# Side-chain swaps in an antibody Fv against a BrnT family toxin

The starting design is an antibody Fv, modelled with loops from both its heavy and light chains against a BrnT family toxin from Chloroflexota. All structures and binding changes here come from computer prediction, and none is measured.

Target: MWIEDLIWDDYNTEHIAWHQVERREVEEAVWGDVWFKKGPGKKRYYAYSQTREGRYLFVVLDREYDNYFYVVTARDMDDNDKRLYRRGRRR

Starting Fv: VH: QVQLQQPGAELVKPGASVKLSCKASGYTEYFRKYNWVKQRPGQGLEWIGNINPYNGRTNYNERFKSKATLTVDTSSSTAYMQLSSLTSDDSAVYYCARLPGSYYGLSYWGQGTLVTVSA VL: EIVMTQAAPSVPVTPGESVSISCRSSKSFDSRYQRSLLYWFLQRPGQSPQLLIYRASERASGVPDRFSGSGSGTAFTLRISRVEAEDVGVYYCLQSLTPLRTFGAGTKLELK

Here is the predicted structure of the unmutated complex.
Amino acid sequence: MWIEDLIWDDYNTEHIAWHQVERREVEEAVWGDVWFKKGPGKKRYYAYSQTREGRYLFVVLDREYDNYFYVVTARDMDDNDKRLYRRGRRR
Amino acid sequence: QVQLQQPGAELVKPGASVKLSCKASGYTEYFRKYNWVKQRPGQGLEWIGNINPYNGRTNYNERFKSKATLTVDTSSSTAYMQLSSLTSDDSAVYYCARLPGSYYGLSYWGQGTLVTVSA
Amino acid sequence: EIVMTQAAPSVPVTPGESVSISCRSSKSFDSRYQRSLLYWFLQRPGQSPQLLIYRASERASGVPDRFSGSGSGTAFTLRISRVEAEDVGVYYCLQSLTPLRTFGAGTKLELK
């Protein structure tokens, strides 16, 4: 599975700013070496990755069509997120 | 500032191949795909395909799938398009471009490479 | 493949006039985020294309406010108020609704 493109609007841009996350940082993370986990429902995914500067991000995505993903939220990984990410990367 | 540098011209013979280069500099927007666009003299823009520089994934216009091969060298920030089995129909300007996404109002175009196919 | 149709291949204009350039899509842009995948470019004579409008209606940086974009569904319009000589060139719409991008055939704006 891959991300073809991210869908942004004013709402989700402002929403991630609550976590002091910029759009650029989410894009850096998801265009790199990203680990995906399927979330609840038909379209929800979790993306675990790092920015170019090494910031650990947890990104919630909804898959729309043709691997276009709406960014639902993004925040720093907590300790449990980092454990899952490190385990997933070893595969 | 982002720049996409392309050679100005290539003169090639029918039946040969050519590999066009597109060197990116000015490092603020590297995460957008490289797009390649054909324009024959006096004609419109035709999208050829794109490549994601991080994972090498490509999308091709079906009309160009047997003609064009897109690659990238991330260590030199250079994208390439190889055109094969050249004919006079391939004579055109070829642009590399970074096209906008769903939110960013930024687009960067090279100056284009004029490919001339002649005997 | 999504076909983008610009029905007018050229539009003659006198400086100071206002004009509209149409673009129609073979596939409907049914949501706000799908509408964000419609763009307008200008190619002036001898130059590379430049972005004018993104997200169907937003001006790119440095684009004068006499340019505006509108539309939804299958029909989109670029409007140019008080056309100036520097506005001559070919205008293209572009869709990225699918991974396979498609330009319209272009509409040439010409001074009379």

Numbering is sequential along each chain. Antibody residues are marked heavy or light, and unmarked residues are the target's.

Heavy Tyr103 lies against Trp8, Asp9 and Arg23 and hydrogen-bonds to Asp10. Heavy Tyr54 rests on Trp31, while heavy Lys33 and light Arg101 form salt bridges with Glu4. Light CDR1 and CDR3 cover the strands carrying Tyr65 and Tyr68. Each mutant is compared with its parent, the best design so far.

Mutant 1. Heavy p.Tyr103Met is predicted to weaken binding sharply. No reliable complex emerges, so the new contacts are unknown. Methionine lacks both the flat ring that lay against Trp8 and Arg23 and the hydroxyl suited to Asp10, which may explain the loss. The parent stays.

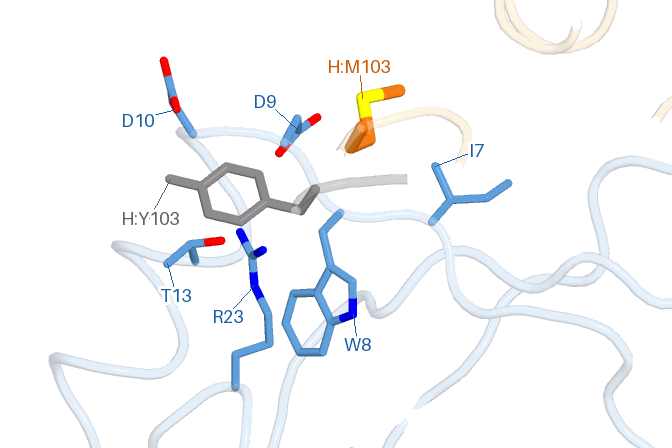
Heavy p.Tyr103Met near Trp8, Asp9, Asp10 and Arg23, with the old side chain gray, the new one orange and target residues blue. Dashes in these pictures mark polar contacts in a single prediction; the discussion ignores those that don't recur across predictions.

Mutant 2. With heavy p.Phe31Leu/p.Arg57Asn and light p.Leu97Val, much of the predicted affinity is lost. In the parent, heavy Arg57 leans on Trp2, light Leu97 touches Tyr65 and bonds to it through the backbone, and heavy Phe31 has no stable contact. The mutant's placement is too uncertain to single out a cause, and all three swaps are dropped.

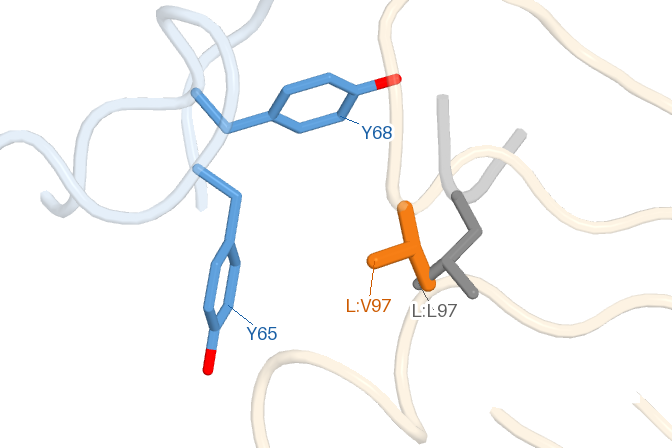
Light p.Leu97Val beside Tyr65 and Tyr68.

Mutant 3. Introduced alone, heavy p.Phe31Leu greatly tightens modelled binding. Neither side chain at this CDR1 position touches the target consistently, but contacts appear elsewhere: heavy Glu29 meets Arg52, heavy Arg32 pairs with Glu27, and light Arg55 pairs with Asp10. The smaller leucine may let the loop settle better. This becomes the parent, and suggests that mutant 2 suffered from its other swaps or their combination.

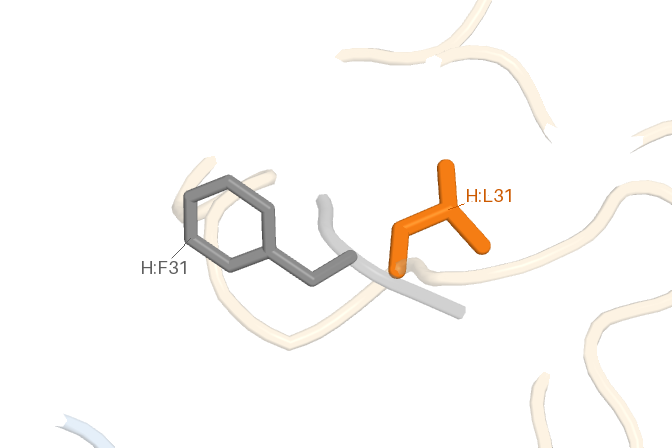
Heavy p.Phe31Leu, with the old binder laid onto the new pose.

Mutant 4. Heavy p.Glu29Asp weakens predicted binding. The CDR1 glutamate forms a salt bridge with Arg52, despite sitting near the like-charged Glu28. Aspartate, a carbon shorter, makes no lasting contact, so reach probably matters as well as charge. Glutamate is retained.

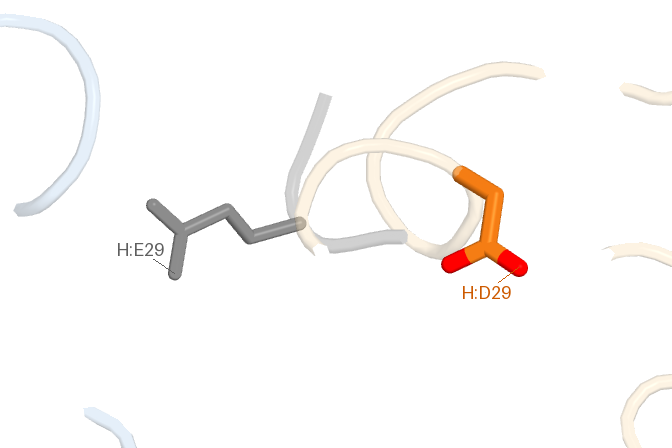
Heavy p.Glu29Asp, with the old binder laid onto the new pose.

Mutant 5. As a result of light p.Ser96Gly/p.Leu97Val, computed affinity falls. In CDR3, light Gly96 keeps the backbone hydrogen bond to Tyr68, but light Val97 loses the one to Tyr65 and only grazes the target. Light Tyr33 also gives up its bond to Glu64. Neither swap is kept.

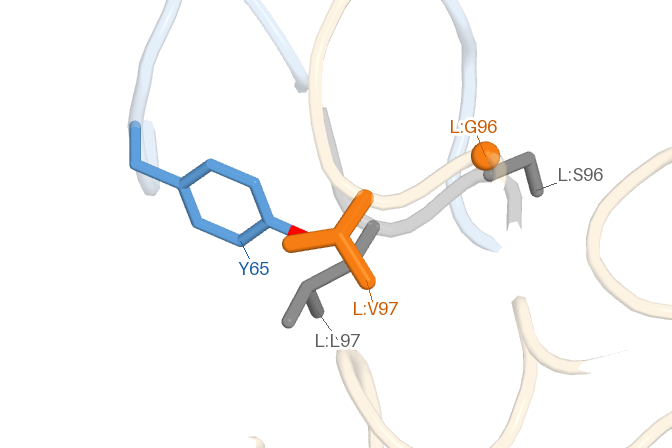
Light p.Ser96Gly/p.Leu97Val near Tyr65.

Mutant 6. Engineered into the parent by itself, light p.Ser96Gly loosens predicted binding. The backbone bond to Tyr68 survives, yet light Tyr33 again lets go of Glu64, now touching Tyr68. Glycine's flexibility may unsettle the neighbouring loops, and could be enough to explain mutant 5. Serine stays.

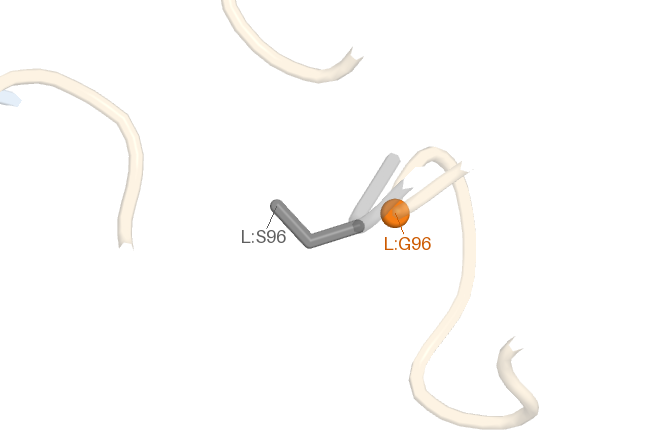
Light p.Ser96Gly in CDR3.

Mutant 7. Light p.Arg35Ile is expected to weaken binding. Neither residue at this CDR1 position holds the target. Light Leu97 gains contact with Tyr65, while heavy Glu29 and heavy Tyr30 lose Arg52 and Arg24, respectively. The contacts offer no direct explanation, and the parent stands.

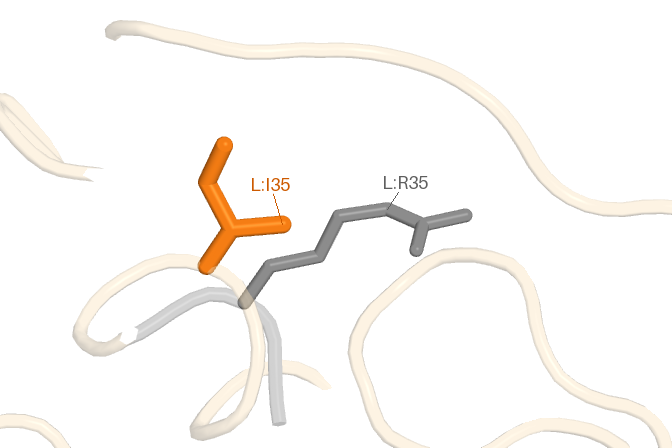
Light p.Arg35Ile in CDR1.

Mutant 8. With heavy p.Asn52Leu and light p.Leu37Arg, a large amount of predicted affinity is gained. Heavy Asn52 in CDR2 only brushed Trp31, whereas leucine sets a hydrophobic surface against the ring. Light Leu37 in CDR1 hardly reached Tyr65 and Tyr68; arginine hydrogen-bonds to the first, lies along the second and forms a salt bridge with Asp5.

The Fv also shifts. Heavy Leu31 now meets Arg24 and Glu27, and heavy Tyr30 replaces heavy Glu29 against Arg52. Both swaps look chemically apt, though their shares cannot be separated, and both enter the new parent.

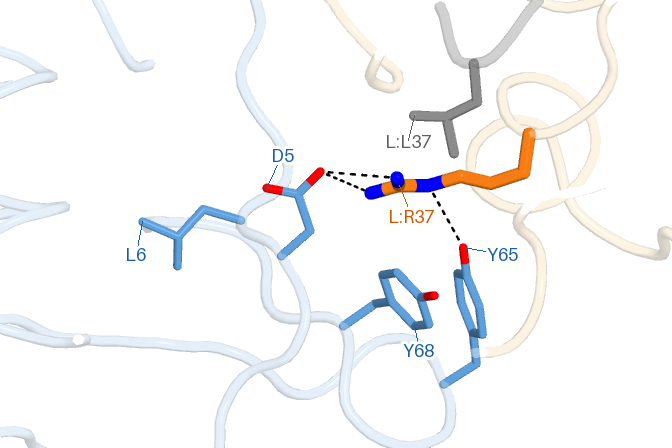
Light p.Leu37Arg among Asp5, Leu6, Tyr65 and Tyr68.

Mutant 9. Built into this parent, light p.Lys27Leu/p.Arg101Tyr roughly preserves modelled binding. A glancing contact from light Lys27 to Asp66 disappears, as does the salt bridge from light Arg101 to Glu4, and neither replacement engages the target. That bridge seems dispensable here, perhaps because heavy Lys33 also serves Glu4. The parent is kept.

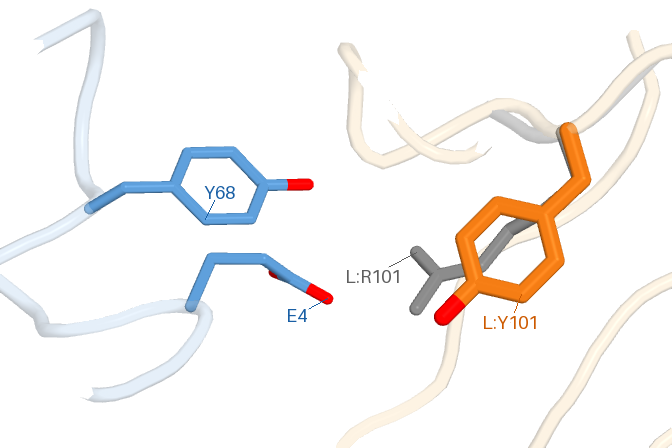
Light p.Arg101Tyr near Glu4 and Tyr68.

Mutant 10. Heavy p.Leu31Asp with light p.Arg101Asn severely weakens predicted binding. No dependable pose is found. Heavy Leu31 was nestled among Arg24, Glu27, Glu28 and Trp31, where aspartate would remove hydrophobic contact and face two acids. Since mutant 9 tolerates losing light Arg101, the aspartate is the likelier cause, though it is not tested alone. Both are discarded.

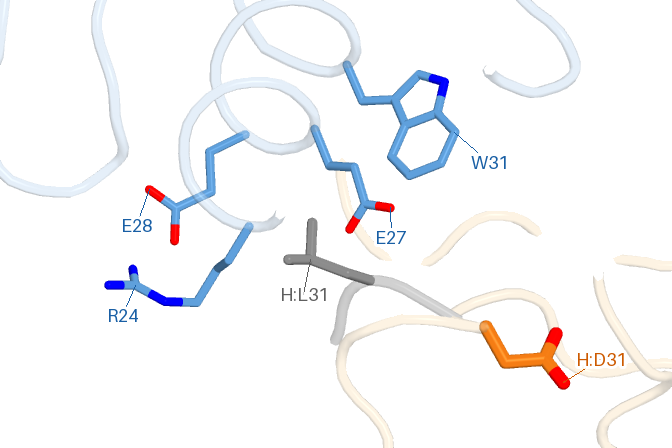
Heavy p.Leu31Asp laid onto the earlier pose, near Arg24, Glu27, Glu28 and Trp31.

Mutant 11. As a result of heavy p.Tyr103Asn and light p.Arg37Ile/p.Leu97Arg, expected affinity drops. Heavy Asn103 still touches Trp8 and bonds to Arg23, but loses Asp9 and Asp10. Light Ile37 keeps only Tyr65, having no charge to offer Asp5. Light Arg97 adds a salt bridge to Asp66, apparently too little to compensate. The parent is unchanged.

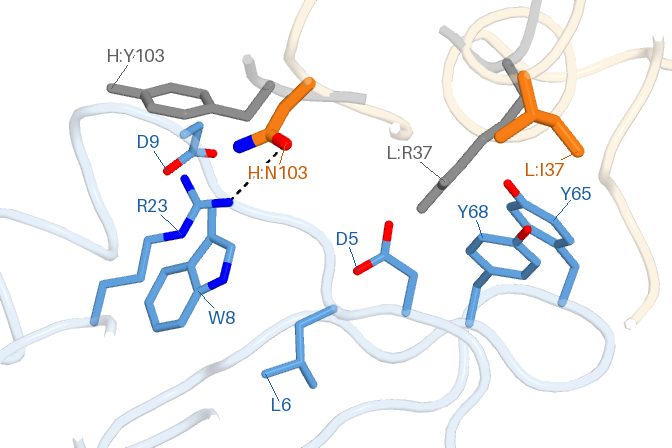
Heavy p.Tyr103Asn and light p.Arg37Ile, with Asp5, Trp8, Asp9, Arg23, Tyr65 and Tyr68.

Mutant 12. Placed in the parent, heavy p.Tyr54Glu loosens computed binding substantially. The CDR2 tyrosine spans Glu28, Trp31 and Arg52, while glutamate touches only Trp31. Heavy Tyr30 and heavy Leu31 lose contacts too. Removing the broad ring probably disturbs the whole patch, and an acid near Glu28 may add to the cost. The swap is dropped.

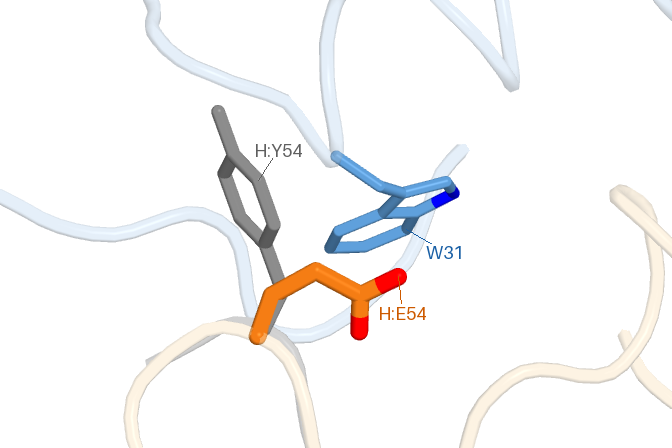
Heavy p.Tyr54Glu beside Trp31, with the old binder laid onto the new pose.

Mutant 13. Heavy p.Tyr30Phe with light p.Leu100Pro is predicted to weaken binding. Without the hydroxyl, heavy Phe30 loses the hydrogen bond to Glu28 and scarcely meets Arg52. Light position 100 makes no stable contact either way, but proline may reshape CDR3, since its neighbours lose bonds to Tyr68 and Glu4. Either swap could be responsible, and neither is kept.

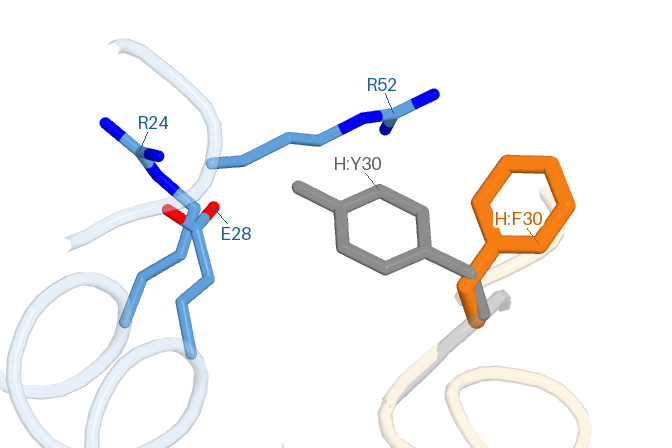
Heavy p.Tyr30Phe near Arg24, Glu28 and Arg52.

Mutant 14. With heavy p.Gly101Ser and light p.Leu97Val/p.Thr98Ser, predicted affinity is gained. Heavy Ser101 in CDR3 just skims Asp5. Light Val97 stays against Tyr65 and adds backbone hydrogen bonds to Tyr65 and Tyr68, while light positions 96 and 98 surrender theirs to Tyr68. Light Pro99 also comes to rest on Tyr68. The loop seems better seated, but valine also appears in mutants 2 and 5, so its value may depend on context. All three swaps pass together into the new parent.

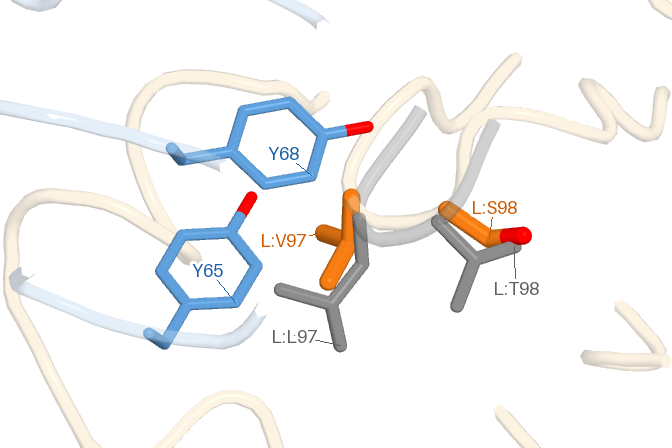
Light p.Leu97Val/p.Thr98Ser beside Tyr65 and Tyr68.

Mutant 15. Engineered into that parent, heavy p.Leu52Tyr/p.Ser101Arg and light p.Tyr33Gln greatly loosen modelled binding. Heavy Tyr52 adds a hydrogen bond to Trp31. Heavy Arg101 pairs with Asp5 and Glu27, but heavy Arg32 loses its bridge to Glu27, so the arginines may compete. Light Gln33 keeps Ile7 and loses Glu64 and Tyr70, which the ring had covered. New polar bonds evidently guarantee no gain, and the set is dropped.

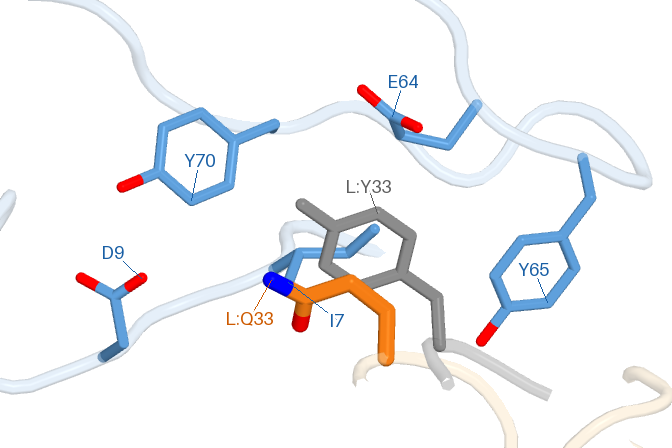
Light p.Tyr33Gln near Ile7, Glu64, Tyr65 and Tyr70.

Mutant 16. Heavy p.Lys33Gly/p.Tyr54Phe/p.Tyr103Gln weakens predicted binding drastically. The Fv cannot be placed with confidence. The swaps remove the lysine that holds Glu4, the hydroxyl of the ring spanning Glu28, Trp31 and Arg52, and the ring against Trp8 and Arg23. Their effects cannot be separated, and the parent stays.

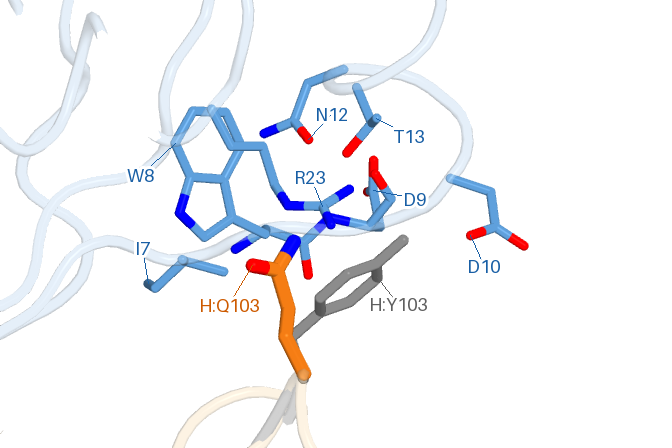
Heavy p.Tyr103Gln laid onto the earlier pose, near Trp8, Asp9, Asp10 and Arg23.

Mutant 17. As a result of heavy p.Tyr54Thr, much of the computed affinity is lost. Threonine touches Trp31 and bonds to its backbone, but misses Glu28 and Arg52. Heavy Tyr30 and heavy Leu31 again lose contacts. A neutral residue thus fares poorly, as glutamate does, pointing to the missing ring as the shared cause. Tyrosine is retained.

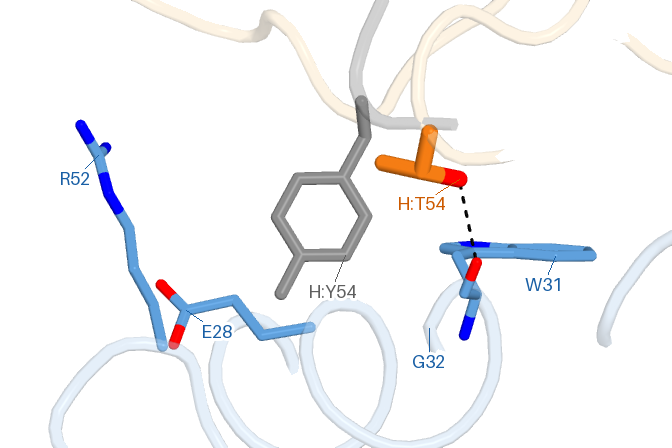
Heavy p.Tyr54Thr near Glu28, Trp31, Gly32 and Arg52.

The best design overall is mutant 14, carrying heavy p.Phe31Leu/p.Asn52Leu/p.Gly101Ser and light p.Leu37Arg/p.Leu97Val/p.Thr98Ser. It is predicted to bind far better than the start, with a confidently modelled interface.

Final Fv: VH: QVQLQQPGAELVKPGASVKLSCKASGYTEYLRKYNWVKQRPGQGLEWIGNILPYNGRTNYNERFKSKATLTVDTSSSTAYMQLSSLTSDDSAVYYCARLPSSYYGLSYWGQGTLVTVSA VL: EIVMTQAAPSVPVTPGESVSISCRSSKSFDSRYQRSRLYWFLQRPGQSPQLLIYRASERASGVPDRFSGSGSGTAFTLRISRVEAEDVGVYYCLQSVSPLRTFGAGTKLELK

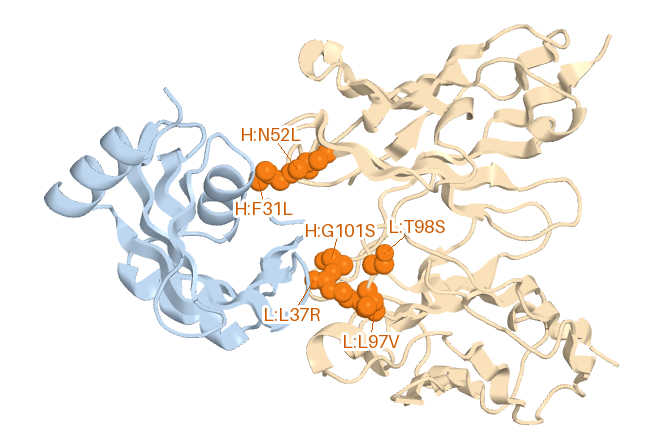
The final complex, with the target pale blue, the binder pale orange and side chains that differ from the start as orange spheres.

Against this target, the predictions favor broad aromatic and hydrophobic contact around Trp31 and the adjoining helix: tyrosine at heavy 54, leucine at heavy 31 and, on evidence from combined swaps, leucine at heavy 52 and tyrosine at heavy 30. They also favor tyrosine at heavy 103, across Trp8, Asp9, Asp10 and Arg23.

The best model meets the target's acids with positive side chains: heavy Lys33 at Glu4, heavy Arg32 at Glu27 and light Arg37 at Asp5. Light Tyr33 covers Ile7, Glu64 and Tyr70, and light CDR3 holds Tyr65 and Tyr68 through backbone bonds and close packing. Light Arg101 appears more negotiable.

The predictions argue against stripping the rings from heavy 54 or 103, putting glycine at light 96 or isoleucine at light 35, and probably placing an acid at heavy 31. Added salt bridges do not appear to repay the loss of established contacts.